The target is a bacterial MoaD/ThiS family protein.

Target sequence: MKCTIVVELKLFMFLKKHLPKTAAEGKVQLEFEKGATVKDLLSRMGIPVEDDNIIVINGIAYKQNDTTNALELNDGDTIAIFPPIAGGSRLLPDLRR

Starting binder: NKKIIIYEKIKKLFQKILDSFKKNGPKGFKANIENLLDIDALAEEVEDEEFQDIISKALIKIILVFSKSKDPEKLEIIFNEILKRLKEAIEKD

In silico complex, binder last:
């Protein structure tokens, strides 16, 4: 019986700064206990829960908000996070390298 | 030229995404999210803010349109528009 879940997180653009240096090409696998939520994932990565990023779960895009943050993660989920489209802060020097 | 190389790589990745859609139906986007990460990484290799801006906005548009419609024909139209804008940006230099 599996008590933990494994998800794959992909961060786009400047959000990649939240990934460990060992993460390849903007992605990381994360292990959580069953019942973990999007909020738990955001907290693990140091992404503020009050931000309004775009969170894509298994191909479905959600706005980051209290409802989305409460969504439960499932084993094998693919999650991608994009900065909001209002942003002009796309080029930080560290994100080029 | 680096922009031309990156343009051609993006064109190939777009075709790969479309081929996956034709083969796998609506599930093709889910299988190709890593191709979008490859495009994002290619944009970081370019030191031209206009070129990067086109790609960044394109990624967000692709995600939002795909989430709502999941229509490969609609995605193909968007991909061609993005490629046109990238080619125009290259030709301005």
């Amino acid at each position: 019986m599996k008590c933990t879940i494994v998800v794959e997180l992909k961060l786009f653009m400047f959000l990649k700064k939240h990934l460990p240096k060992t993460a390849a090409e903007g992605k990381v696998q994360l292990e959580f206990e069953k019942g973990a939520t999007v909020k738990d994932l955001l907290s693990r990565m140091g992404i503020p829960v009050e931000d309004d990023n775009i969170i894509v779960i298994n191909g479905i895009a959600y706005k980051q908000n209290d409802t989305t943050n409460a969504l439960e993660l499932n084993d094998g989920d693919t999650i991608a996070i994009f900065p909001p489209i209002a942003g002009g802060s796309r080029l930080l020097p560290d994100l080029r390298r | 030229n680096k922009k031309i190389i990156i343009y051609e790589k993006i064109k190939k990745l777009f075709q790969k995404i479309l081929d996956s859609f034709k083969k796998n139906g609506p599930k093709g986007f889910k299988a190709n999210i890593e191709n979008l990460l490859d495009i994002d990484a290619l944009a970081e290799e370019v030191e031209d803010e206009e070129f990067q801006d086109i790609i960044s906005k394109a990624l967000i548009k692709i995600i939002l349109v795909f989430s709502k419609s999941k229509d490969p024909e609609k995605l193909e139209i968007i991909f061609n528009e993005i490629l046109k804008r990238l080619k125009e940006a290259i030709e301005k230099d």

Every structure and outcome here reflects how a prediction model sees the interface, and none is a laboratory measurement.

## Positions 30 and 67

What do K30->L in binder helix 2 and S67->D in helix 3 do together? Predicted affinity falls sharply. K30 only grazed target N58, while S67 hydrogen-bonded to the backbone of target A61, and the variant has no reliable placement. Aspartate may be a poor partner for that backbone, but either substitution could be responsible.

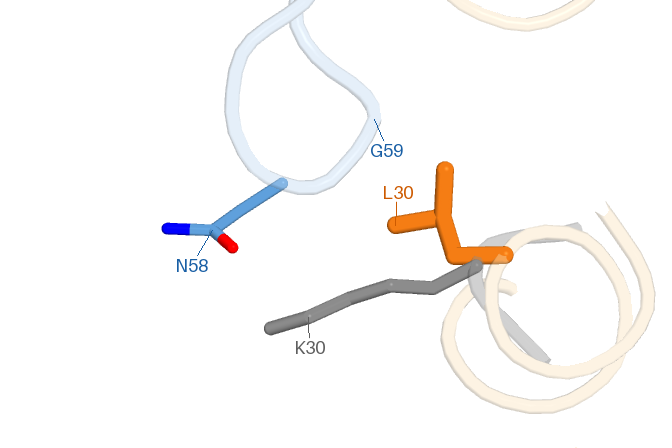
K30->L near target N58 and G59, overlaid on the earlier pose, with the old side chain gray, the new one orange and target residues blue. Only one of the repeated predictions is pictured each time, with dashes for its possible hydrogen bonds; only those that persist from model to model count as bonds in the text.

## Positions 40 and 64

How does the starting binder take D40->R with L64->E? It becomes far less likely to bind, by the model. D40 lay against target F12 and M13, hydrogen-bonded to the M13 backbone and formed a salt bridge with K16. Binder L64 merely brushed target A61. No dependable pose remains, plausibly because arginine repels K16, though the glutamate may contribute.

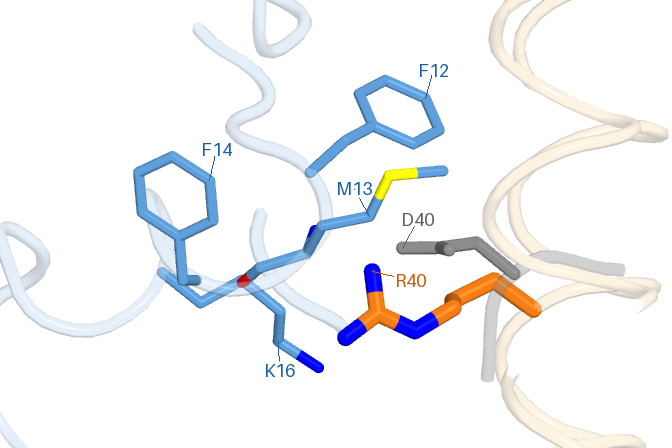
D40->R beside target F12, M13, F14 and K16.

## Threonine at 60

What about I60->T alone, in helix 3? This variant underperforms in silico. Isoleucine packed against target M13 and I85, and with threonine the model cannot settle on a pose. A smaller, polar side chain probably suits these oily neighbors less well.

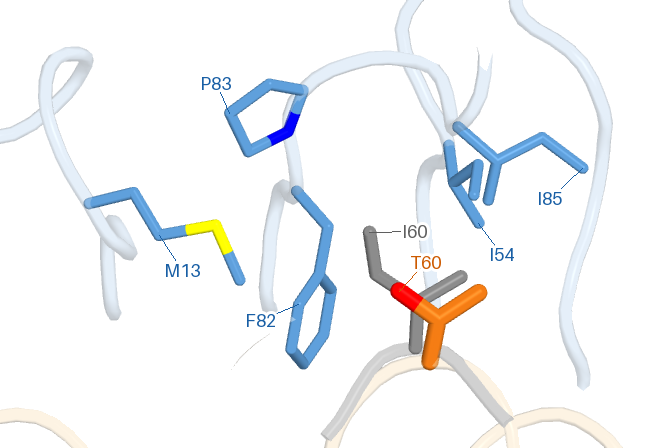
I60->T overlaid on the earlier pose, near target M13, I54, F82 and I85.

## Position 52

How does Q52->W, earlier in that helix, fare? Predicted affinity falls. Glutamine hardly reached target R90, yet tryptophan leaves the binder's placement uncertain. So faint a contact does not explain the loss.

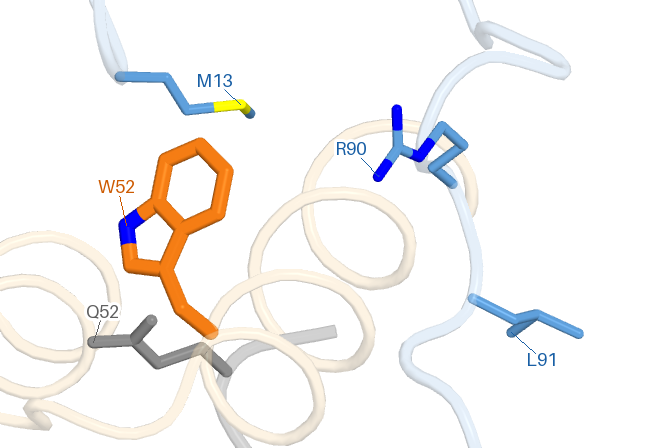
Q52->W near target M13, R90 and L91.

## Positions 49 and 53

What follows when E49->N and D53->N remove negative charge from helix 3? Predicted affinity holds about level. Position 49 has no lasting target contact either way, and position 53 loses only a glancing one with target R90. These charges appear dispensable.

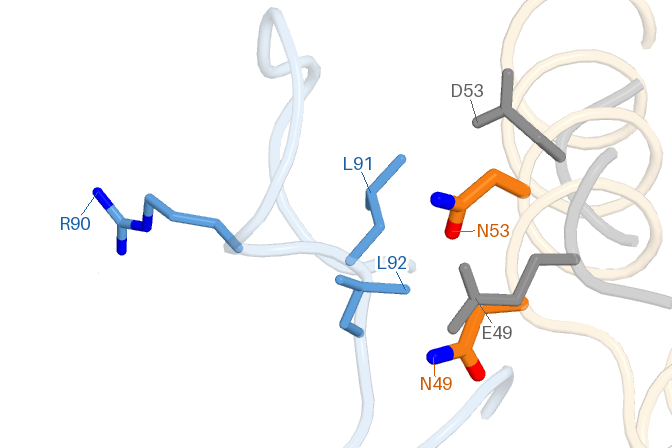
E49->N and D53->N with target R90, L91 and L92.

## Position 21

And F21->Y, in helix 1? It performs much like the incumbent, still the starting binder, in silico. Neither ring touches the target consistently. Binder F29 gains contact with target N58, to no evident benefit.

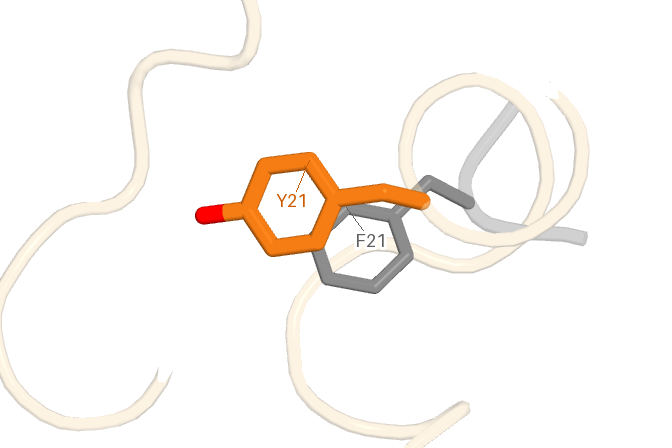
F21->Y, with no target residue close enough to draw.

## Positions 37 and 44

Where do L37->Q and E44->R, both in helix 2, lead? By the model, binding becomes much less likely. L37 rested on target K10 and F12, and E44 formed a salt bridge with target K16. The variant finds no convincing pose. Lost hydrophobic packing and a reversed charge are both plausible causes.

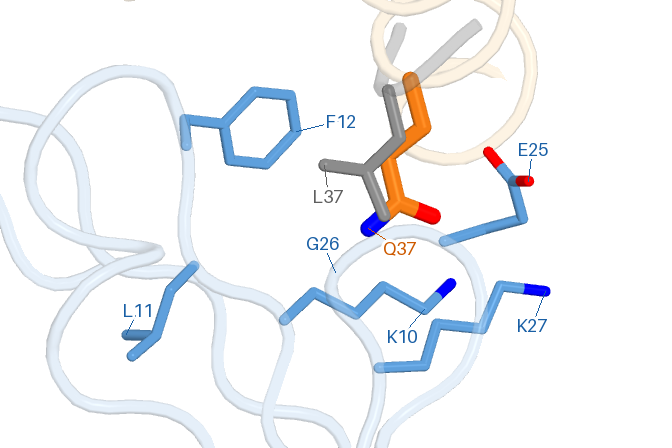
L37->Q among target K10, F12, E25 and K27.

## Lysine at 60

How does I60->K compare with the incumbent? Predicted affinity drops steeply, further than with threonine. Isoleucine's packing on target M13 and I85 again gives way to an uncertain pose. Burying a charge probably costs more than burying a hydroxyl, so both results point to a hydrophobic site.

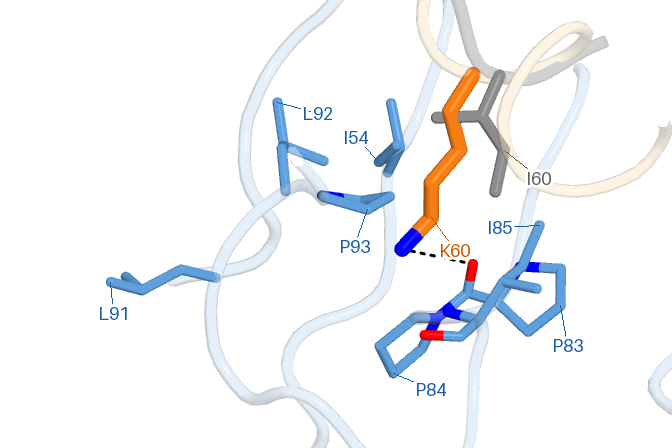
I60->K near target I54, P83 and I85.

## Positions 29, 56 and 68

What comes of combining F29->M, S56->H and K68->H? The variant outperforms in silico and becomes the incumbent, carrying all three forward. Methionine takes over phenylalanine's contact with target G59. Histidine 56 still touches target M13 but lacks serine's hydrogen bond to R90, and position 68 makes no stable contact before or after. These contacts do not explain the gain or single out a substitution.

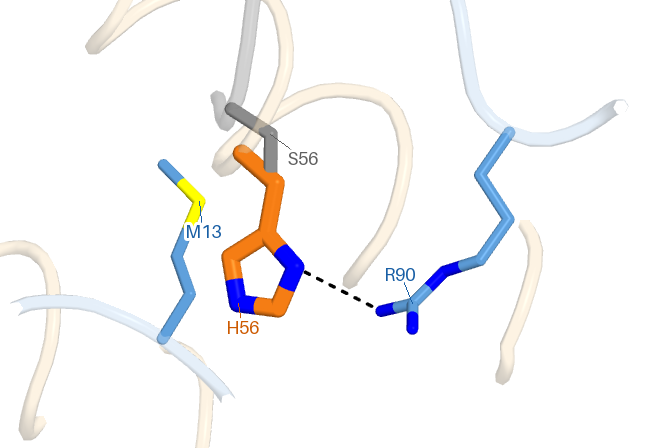
S56->H beside target M13 and R90.

## Positions 34 and 44

How does this incumbent respond to E34->R with E44->D? It is less likely to bind, by the model. E34 bridged to target K10 and K27, despite the nearby acid E8. Arginine instead pairs with target E25 and sits close to the like-charged K27. The shorter D44 keeps the salt bridge to target K16 but no longer packs against it. Binder I33 also loses target F12, and binder D40 its packing on M13, so the new charge pair apparently fails to cover the losses.

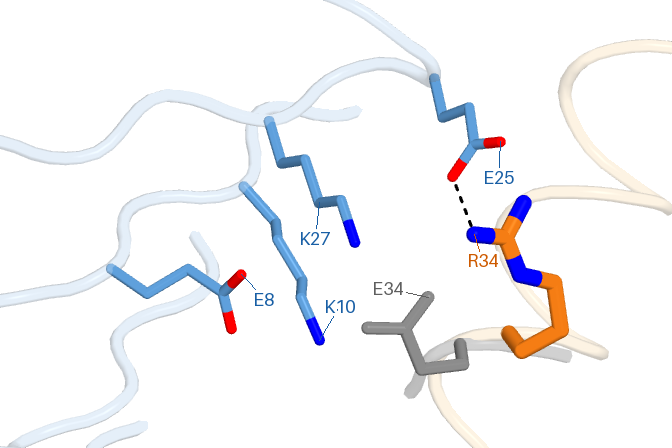
E34->R among target E8, K10, E25 and K27.

## Valine at 63

What does trimming a carbon with I63->V do? Predicted affinity is essentially unchanged, and the incumbent stays. Isoleucine touched target V56 and F82, whereas valine touches only F82. A slightly smaller hydrophobic group seems sufficient.

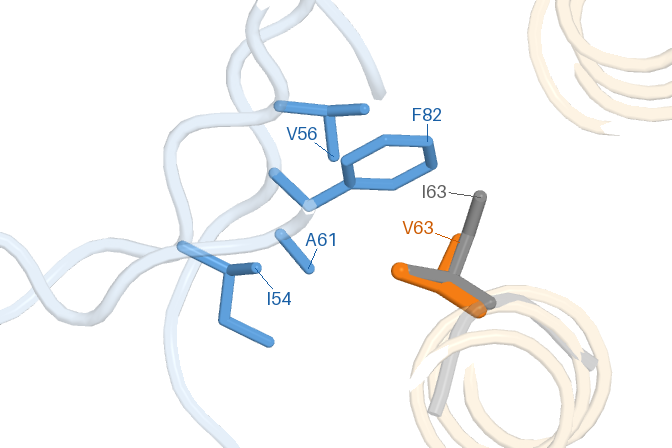
I63->V facing target I54, V56, A61 and F82.

## Positions 30 and 64

What happens with K30->T and L64->F? The pair underperforms in silico. In the incumbent, K30 packs against target N58, but the shorter threonine just skims N58 and G59. Phenylalanine trades leucine's contact with target I85 for one with I54. Either change could account for the decline.

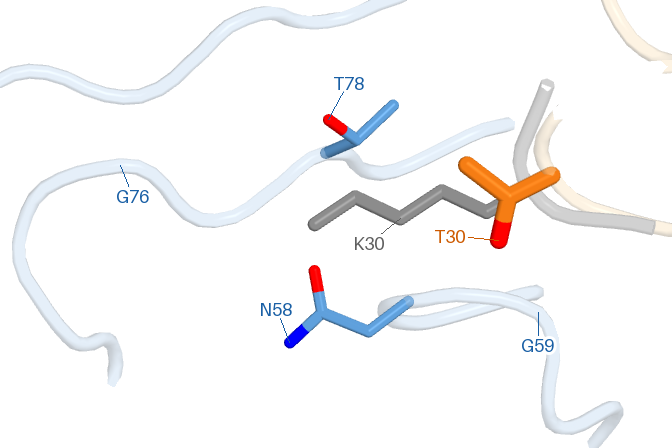
K30->T near target N58, G59 and T78.

## Positions 33, 44 and 60

What is the joint effect of I33->V, E44->D and I60->T? Predicted affinity falls. The binder shifts: V33 keeps target K10 and F12 but loses A80, D44 retains only its salt bridge to target K16, and T60 keeps target I85 but loses M13. Each shorter side chain gives up packing, although only I60->T has been shown to hurt alone.

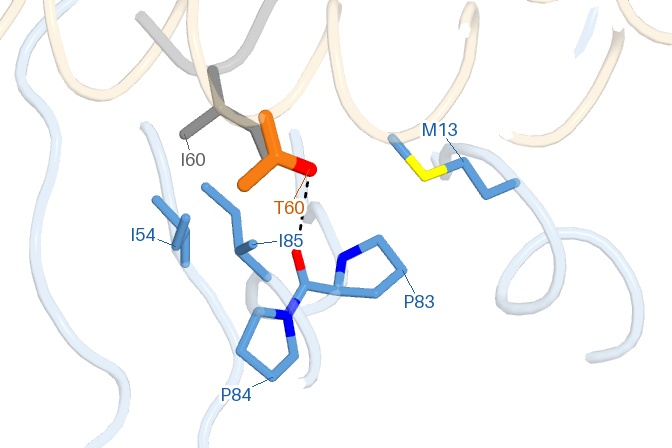
I60->T near target M13, I54 and I85.

## Tryptophan at 63

How does the bulkier I63->W fare? The model finds it far less likely to bind. Isoleucine's contacts with target V56 and F82 are replaced by no trustworthy pose at all. Since valine was tolerated, the likely problem is too little room for tryptophan's rings.

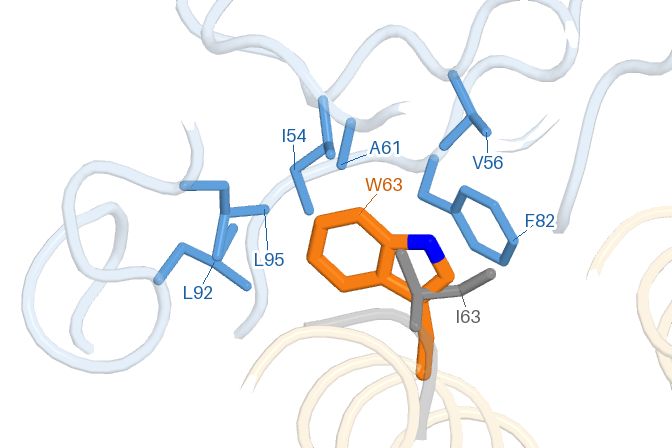
I63->W among target I54, V56, A61 and F82.

## Position 41

What does A41->L, in helix 2, bring? Predicted affinity rises, and this variant becomes the incumbent. Alanine scarcely reached target K16, while leucine packs against target E25. Charged residues have nonpolar stems, and covering one probably extends the interface.

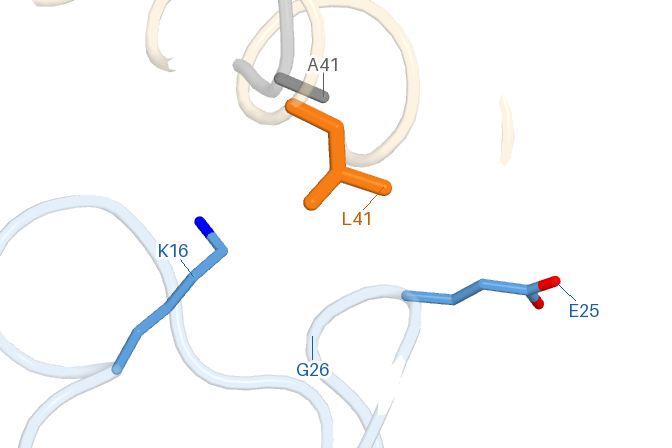
A41->L beside target K16, E25 and G26.

## Positions 29 and 63

What if M29->N accompanies I63->V? The combination outperforms in silico, and both enter the incumbent. Asparagine stays against target G59, and the pose shifts. Valine reaches target V56 and F82, where the preceding isoleucine reached only F82. Binder L37 gains target K27 and binder S67 packs on A61, while binder I33 loses K10. Valine alone was neutral in an earlier background, so the benefit may come from asparagine or from the substitutions acting together.

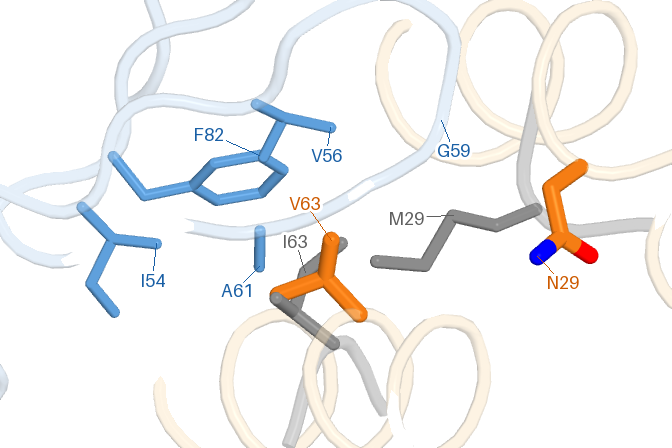
M29->N and I63->V with target V56, G59 and F82.

## Phenylalanine at 33

How does I33->F turn out? The variant is less likely to bind, by the model. Isoleucine packed on target F12 and V56. Phenylalanine keeps V56 and adds A80 and F82, but gives up F12 and costs binder V63 its contact with target V56. The ring may disrupt packing that already fitted.

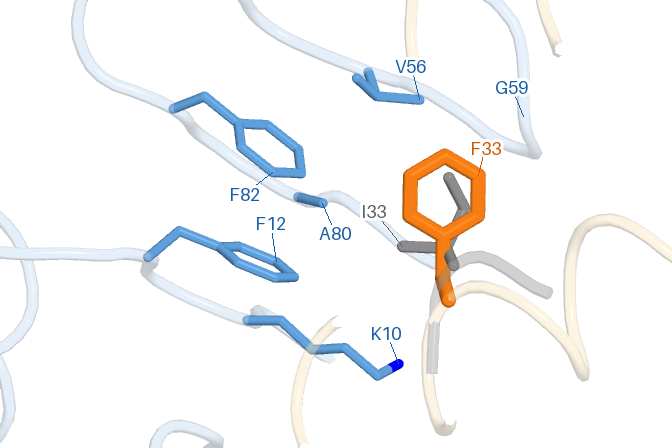
I33->F among target F12, V56, A80 and F82.

## The resulting design

The overall best carries F29->N, A41->L, S56->H, I63->V and K68->H. It far outperforms the starting binder in silico, with a confidently modelled interface.

Final binder: NKKIIIYEKIKKLFQKILDSFKKNGPKGNKANIENLLDIDLLAEEVEDEEFQDIIHKALIKIVLVFSHSKDPEKLEIIFNEILKRLKEAIEKD

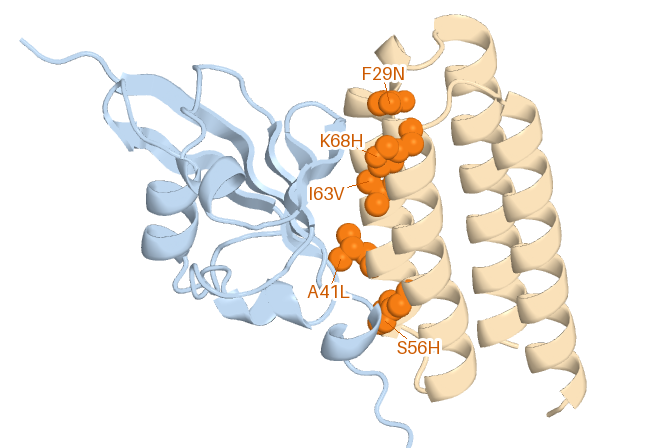
The final complex, with the target pale blue, the binder pale orange and side chains changed from the start as orange spheres.

The predictions favor medium-sized aliphatic side chains from helices 2 and 3 against the target's hydrophobic patch. Binder I33, L36 and L37 cover target F12. Binder L59 and I60 meet target M13, with I60 also reaching I54, F82 and I85. Valine or isoleucine at binder position 63 fits against target V56 and F82.

Around this core, the predictions favor keeping binder E34 opposite target K10 and K27, and binder D40 and E44 opposite target K16, although these acids were only changed alongside other substitutions. At the edges, the best design has leucine at 41 against target K16 and E25, asparagine at 29 against G59, lysine at 30 against N58 and T78, and serine at 67 bonding to the A61 backbone.

The model disfavors threonine or lysine at binder position 60, phenylalanine at 33, tryptophan at 52 or 63, and combinations that place arginine opposite the target's lysines.